The binder covers a broad, mixed surface of a DUF4252 domain-containing protein from Mucilaginibacter. Helices, strands and loops of this target all contribute, presenting leucine, isoleucine and methionine side chains interspersed with serines and charged residues.

Target sequence: MKLLRLLLLLLLPFSTLHAQDTAVVKHQANLIAQATFKGDYETVIAYTHFRLVAMSGGKEKLRQLITERMKELKDQGITGFSGTIGTPGKFYLAGNELHCLLPEDIILTTSVGRYLSRSYLLGVSSDKGKNWTFLDVGSMSADILHQLLPNFNDDLKIPPPVKPEFLPN

Starting binder sequence: MSKEEFFKKAAELMQAGNEKDLEKVAKEYAKEHPEEFGDDDDDDDDDDDDDDKVIVLLYLLNSPMFMIFLYIYAHNQ

The design is a 77-residue minibinder that meets the target mainly through its third and fourth helices. Every structure and every effect on binding described here comes from computation, with nothing measured in the laboratory. Each step makes one or more replacements in the binder and is compared with the best design so far.

Problem: What does p.Tyr59Thr, in the binder's third helix, do to the starting design?

Solution: Predicted binding is weaker, so the starting design stays. Tyr59 lies against target Leu52, Leu135, Asp136 and Met140 and hydrogen-bonds to the Asp136 backbone. The threonine variant cannot be placed reliably on the target. Threonine retains a hydroxyl group, but is probably too short to fill this largely hydrophobic site.

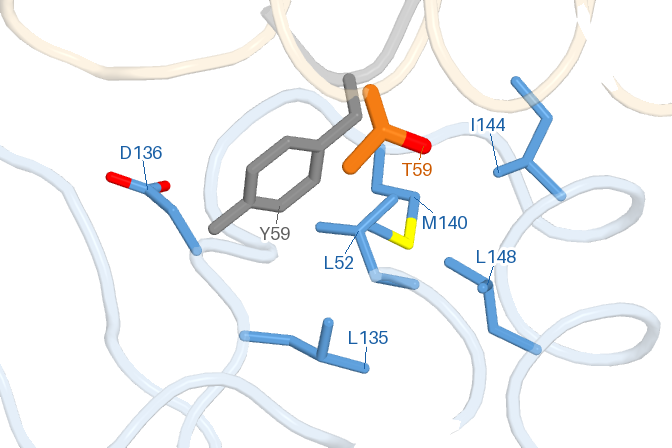
The p.Tyr59Thr site, with the old side chain in gray, the new one in orange, and target residues including Leu52, Leu135, Asp136 and Met140 in blue. Each close-up shows one of several predicted models, with close polar atoms joined by dashes; the discussion ignores those that don't recur across predictions.

Problem: How does p.Ser63Thr/p.Ile68Ala, in the fourth helix and the loop before it, fare?

Solution: The variant is expected to be a stronger binder and becomes the best design so far. Ser63 has no lasting target contact, whereas Thr63 rests against target Asp136. Ala68 keeps the isoleucine's contacts with target Leu108 and Pro164 but gives up Tyr115 and Ser117, while the backbone of binder Pro64 gains a hydrogen bond to Ser117. A smaller side chain may let the helix settle closer, although neither replacement can be credited separately.

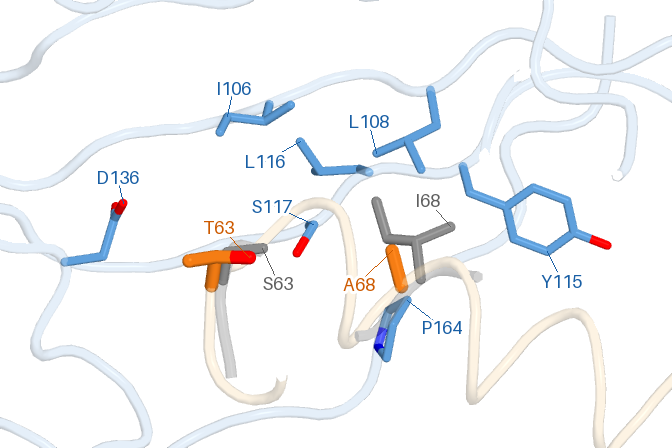
The p.Ser63Thr/p.Ile68Ala replacements beside target Leu108, Tyr115, Ser117, Asp136 and Pro164.

Problem: What follows from p.Phe69Leu/p.Ile72Val, further along the fourth helix?

Solution: This pair is expected to reduce affinity and is dropped. Binder residue 69 still meets target Leu73 and Gln76, and residue 72 still meets target Tyr115, so the contacts alone do not explain the result. The smaller side chains may cover the same partners less fully.

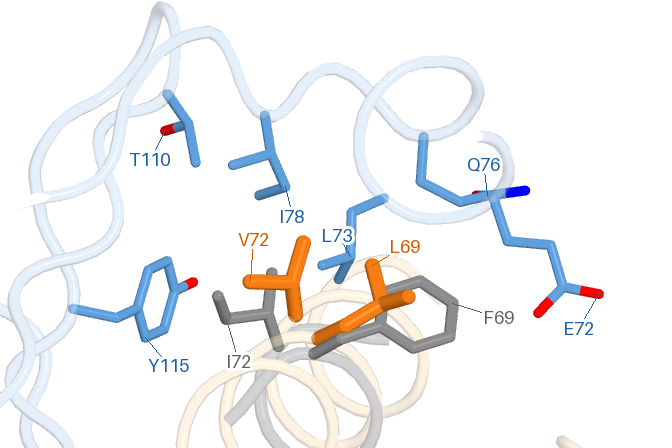
The p.Phe69Leu/p.Ile72Val replacements with target Leu73, Gln76, Ile78 and Tyr115.

Problem: What is the effect of p.Glu19Lys/p.Ile55Phe, in the second and third helices?

Solution: Predicted binding is weaker, and neither replacement is kept. Beforehand, binder Glu19 only grazes target Ser141, and Ile55 sits against target Gln147 and Leu148. The variant has no dependable bound arrangement. The phenyl ring could crowd the target helix, but the charge reversal could also contribute.

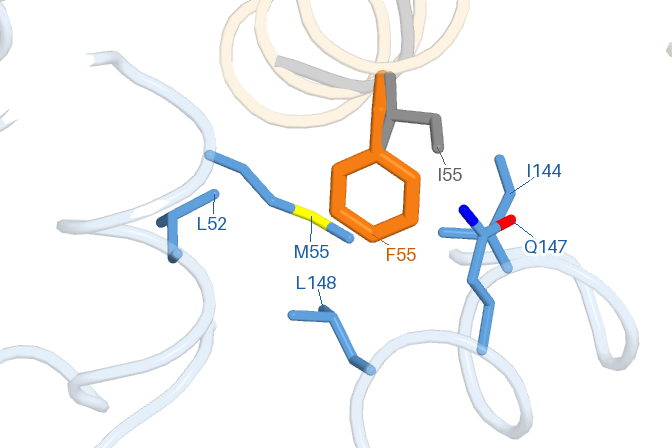
The p.Ile55Phe replacement among target Met55, Ile144, Gln147 and Leu148.

Problem: How does the design respond to p.Glu19Asp/p.Tyr59Val?

Solution: It is expected to be a much weaker binder, and the pair is discarded. Its position on the target is uncertain. Glu19 has only a marginal contact with target Ser141 to lose, so suspicion falls on valine, which lacks both the tyrosine's ring and its hydroxyl. That reading agrees with the earlier threonine result at binder position 59.

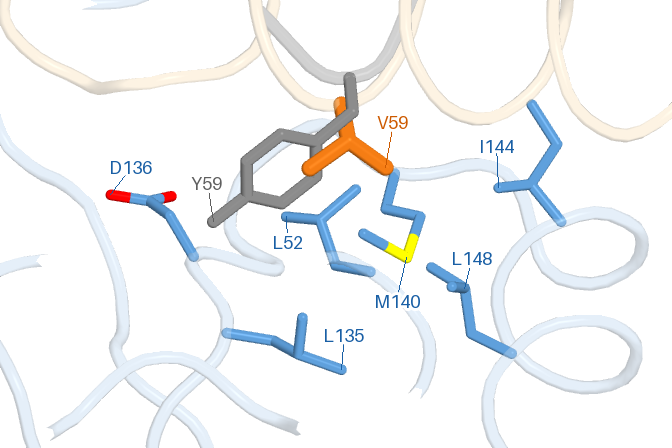
The p.Tyr59Val replacement with target Leu52, Leu135, Asp136 and Met140.

Problem: Where does p.Asp40Glu/p.Met65Val, in the acidic loop and the fourth helix, leave the design?

Solution: Predicted binding is weaker, so the best design so far stands. Binder Asp40 forms a salt bridge with target Lys61, and Met65 reaches target Thr36, Met70, Phe81 and Ile106. No trustworthy complex emerges for the variant. Glutamate preserves the charge, whereas short, branched valine lacks methionine's reach, making it the likelier cause, though an unproven one.

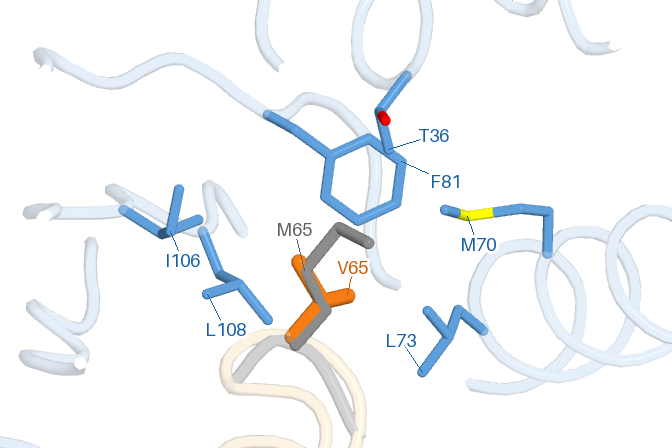
The p.Met65Val replacement amid target Thr36, Met70, Phe81 and Ile106.

Problem: What happens with p.Asp41Glu/p.Ala68His, in the same loop and helix?

Solution: The step is expected to reduce affinity and is not carried forward. Binder Asp41 has no persistent partner, while Ala68 fits against target Leu108 and Pro164. An imidazole ring may be too bulky there, but the variant's placement is too uncertain to confirm this.

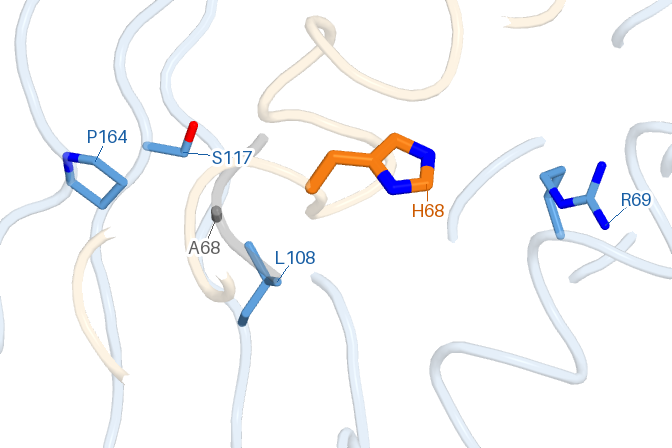
The p.Ala68His replacement, overlaid on the earlier design's pose, with target Leu108, Ser117 and Pro164.

Problem: How does p.Asp51Asn, which removes a charge from the third helix, affect the design?

Solution: Predicted binding is about the same, and Asp51 stays. The aspartate makes no stable target contact, whereas asparagine hydrogen-bonds to target Gln147. Such a bond may earn little because both partners must give up interactions with water to form it.

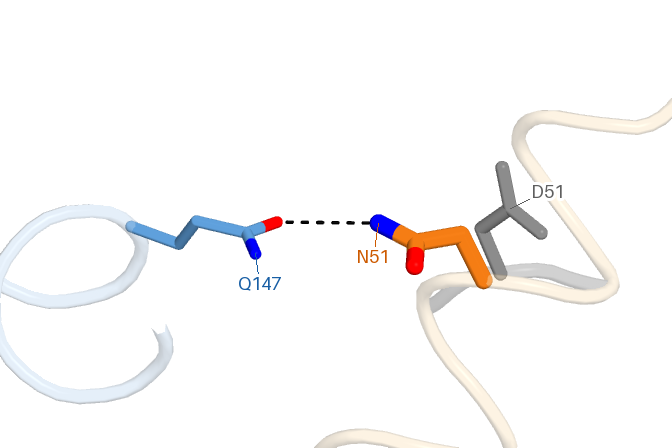
The p.Asp51Asn replacement next to target Gln147.

Problem: What comes of p.Met67Arg/p.Tyr71His, both in the fourth helix?

Solution: Together they are expected to enhance affinity, and both are carried forward. Arg67 keeps the methionine's contact with target Ser139 and adds a hydrogen bond to it. His71 stays against target Pro164 but loses the tyrosine's contact with Lys163. Arginine plausibly suits this polar loop by combining a long stem with hydrogen-bond donors, though its share of the gain is not isolated.

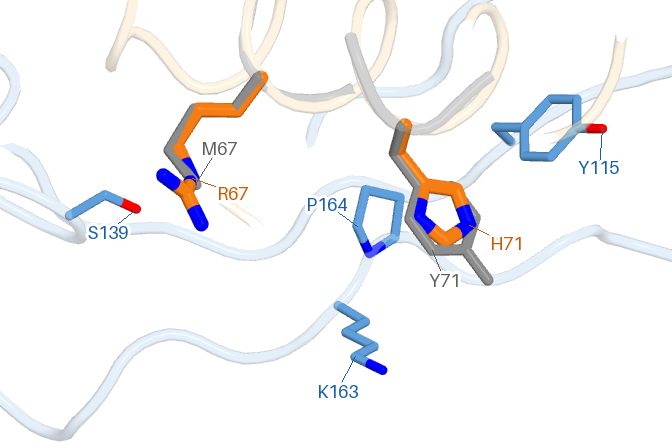
The p.Met67Arg/p.Tyr71His replacements with target Tyr115, Ser139, Lys163 and Pro164.

Problem: How does p.Ile55Val/p.Pro64Asp, in the third and fourth helices, compare with the best design so far?

Solution: Predicted binding is much weaker, and the pair is rejected. Binder Pro64 lies against target Ile106, Ser119 and Asp136. Asp64 hydrogen-bonds to target Ser117 and, through its backbone, to Asp136, but brings a negative charge close to target Glu104. Binder Glu23 also ends up near the like-charged target Asp143. Repulsion may outweigh the new bonds. Val55, which trades target Gln147 for Met55, Ile144 and Leu148, may also play a part.

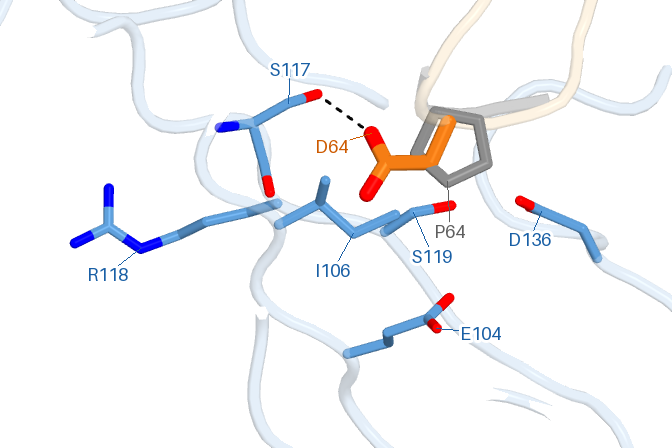
The p.Pro64Asp replacement with target Glu104, Ile106, Ser117, Ser119 and Asp136.

Problem: What does p.Glu19Asp do on its own?

Solution: Expected affinity is essentially unchanged, and Glu19 remains. The shorter aspartate loses touch with target Ser141, and binder Glu23 approaches target Asp143, with little net effect. This supports the inference that valine at binder position 59 causes the large loss in the earlier pairing.

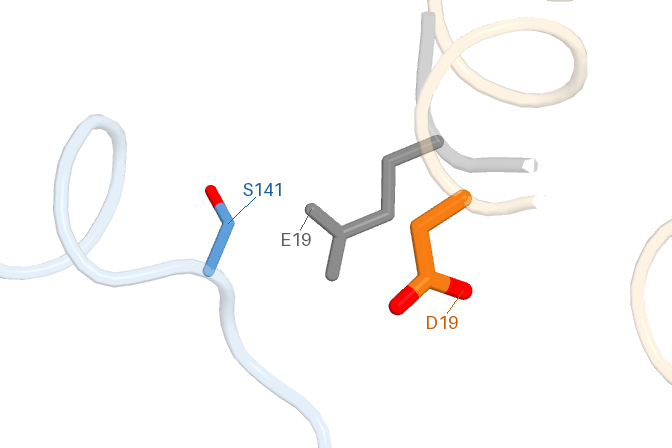
The p.Glu19Asp replacement near target Ser141.

Problem: What results from p.Tyr59Thr/p.Phe66Met, in the third and fourth helices?

Solution: The variant is expected to be a weaker binder and is set aside. Thr59 still touches target Leu52 and Met140, but loses Leu135 and Asp136, including the backbone hydrogen bond. Met66 keeps target Leu73 but not Arg69. Elsewhere, binder Arg67 parts from target Ser139 and binder Pro64 from Asp136, and new contacts from binder Glu23 and Asn62 apparently fail to compensate. Losing the tyrosine is again a likely cause.

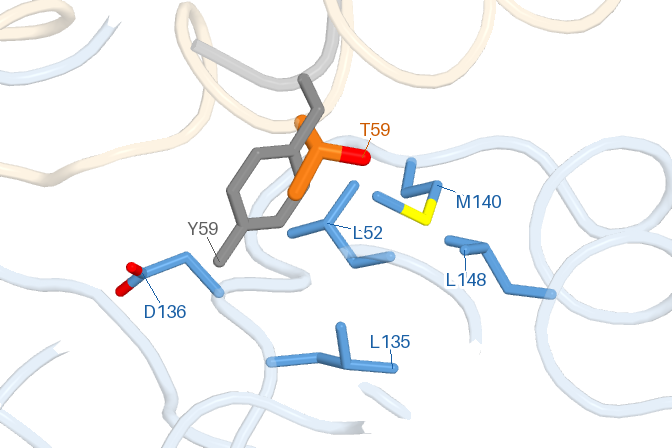
The p.Tyr59Thr replacement with target Leu52, Leu135, Asp136, Met140 and Leu148.

Problem: How does p.Lys53Leu, in the third helix, turn out?

Solution: Predicted binding hardly moves, so Lys53 is retained. Lysine just brushes target Met55, while leucine rests against target Ser56. A small polar serine probably offers leucine little hydrophobic surface to bury.

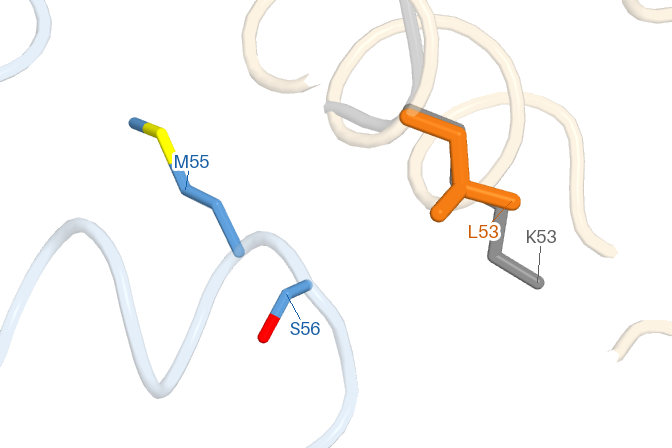
The p.Lys53Leu replacement beside target Met55 and Ser56.

Problem: What is the outcome of p.Ala68Glu, in the fourth helix?

Solution: It is expected to reduce affinity greatly, and Ala68 stays. Glutamate keeps the contacts with target Leu108 and Pro164 and hydrogen-bonds to the Ser117 backbone. However, binder Pro64 loses its own bond to Ser117, and binder Thr63 leaves target Asp136. The long, charged side chain probably disturbs the helix's seating and is costly to bury beside nonpolar residues.

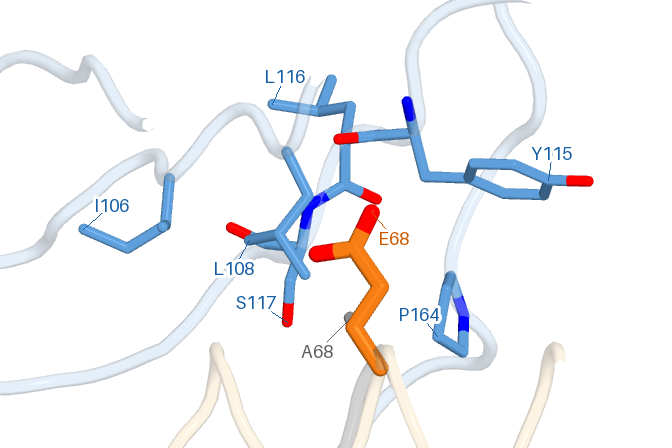
The p.Ala68Glu replacement with target Leu108, Tyr115, Ser117 and Pro164.

Problem: What does p.Leu58Tyr, in the third helix, do to the design?

Solution: Predicted binding is stronger, making this the best design so far. Both side chains lean on target Ile144, and the contact changes lie elsewhere. The binder's Gln15 backbone hydrogen-bonds to target Lys163, its Glu19 meets target Pro161, and its Glu23 hydrogen-bonds to target Ser141. Meanwhile, binder Thr63 and Phe66 lose touch with target Asp136 and Arg69, respectively. The larger ring may shift the binder so that its first two helices engage the target's loops.

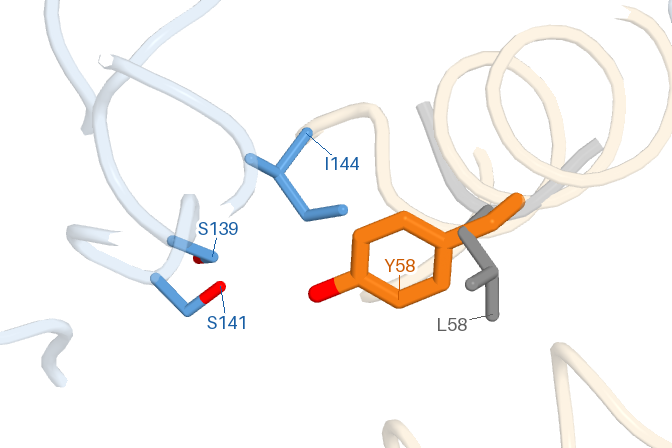
The p.Leu58Tyr replacement with target Ser139, Ser141 and Ile144.

Problem: How does p.Glu19Ser/p.Pro64Ala, in the second and fourth helices, perform?

Solution: This design is expected to be a much weaker binder and is not kept. Ser19 loses target Pro161. Ala64 retains target Ile106, and its backbone hydrogen-bonds to Ser117 and Asp136, but proline's close packing against Ser119 and Asp136 is gone. Hydrogen bonds from binder Gln15, Glu23 and Asn62 also vanish, although binder Ile55 and Thr63 gain contacts. Either replacement could contribute.

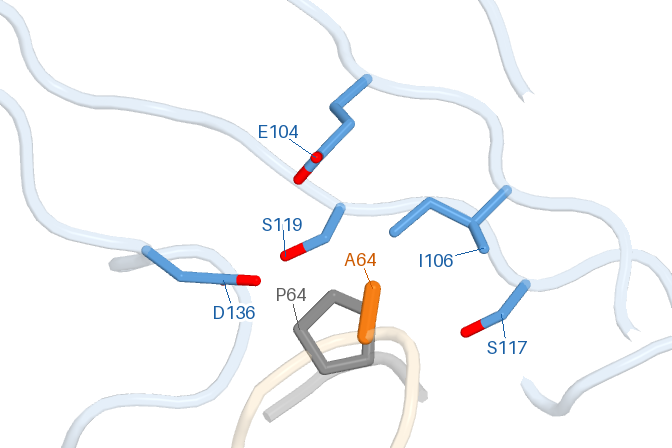
The p.Pro64Ala replacement among target Ile106, Ser117, Ser119 and Asp136.

Problem: What about p.Phe7His/p.Pro64Ala, which pairs the same alanine with a first-helix replacement?

Solution: Predicted binding is weaker, and the pair is dropped. Binder Phe7 lies against target Glu72, whereas His7 only skims target Arg69. Ala64 shows the same contacts as in the previous step. Binder Phe66 and Ala68 lose target Leu73 and Pro164, respectively, while binder Met14 and Ile55 gain contacts. Proline's rigid ring may both fill its site and set the start of the fourth helix, though it is never replaced alone.

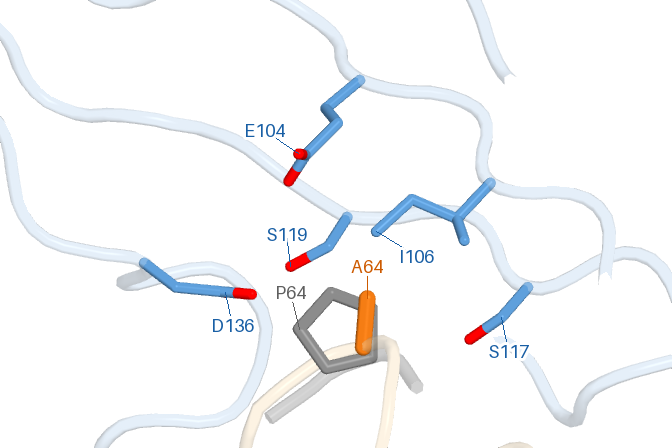
The p.Pro64Ala replacement with target Glu104, Ile106, Ser117, Ser119 and Asp136.

The best design overall carries p.Leu58Tyr/p.Ser63Thr/p.Met67Arg/p.Ile68Ala/p.Tyr71His. It is expected to be a much stronger binder than the starting design, and its interface is modelled with confidence.

Final binder sequence: MSKEEFFKKAAELMQAGNEKDLEKVAKEYAKEHPEEFGDDDDDDDDDDDDDDKVIVLYYLLNTPMFRAFLHIYAHNQ

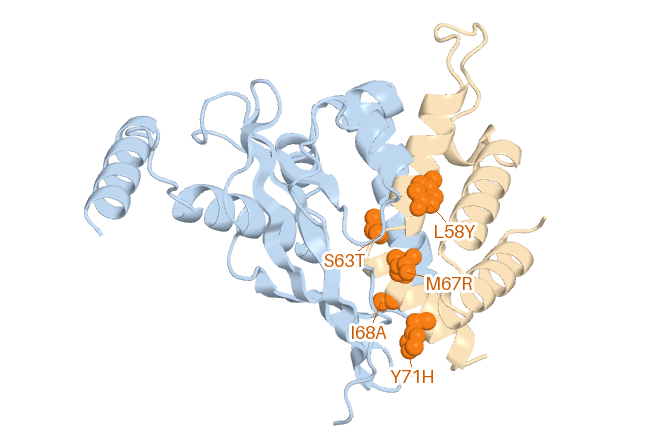
The whole final complex, with the target in pale blue, the binder in pale orange and the side chains that differ from the start as orange spheres.

The predictions favor a largely hydrophobic interface carried by the binder's third and fourth helices. In the third, they favor tyrosine at position 59, spanning target Leu52, Leu135 and Met140 and bonding to the Asp136 backbone, and tyrosine at position 58, against target Ile144. In the fourth, they favor a small, uncharged residue at position 68. With less certainty, because the evidence comes from paired replacements, they also favor binder Thr63, a rigid Pro64, a long, nonpolar Met65, Arg67 toward target Ser139 together with binder His71, and the full bulk of binder Phe69 and Ile72.

The predictions argue against short side chains at binder position 59, glutamate and probably other large residues at 68, and an acidic residue at 64 near target Glu104. The single replacements tried at binder positions 19, 51 and 53 make little difference, so an added contact does not by itself mean stronger predicted binding.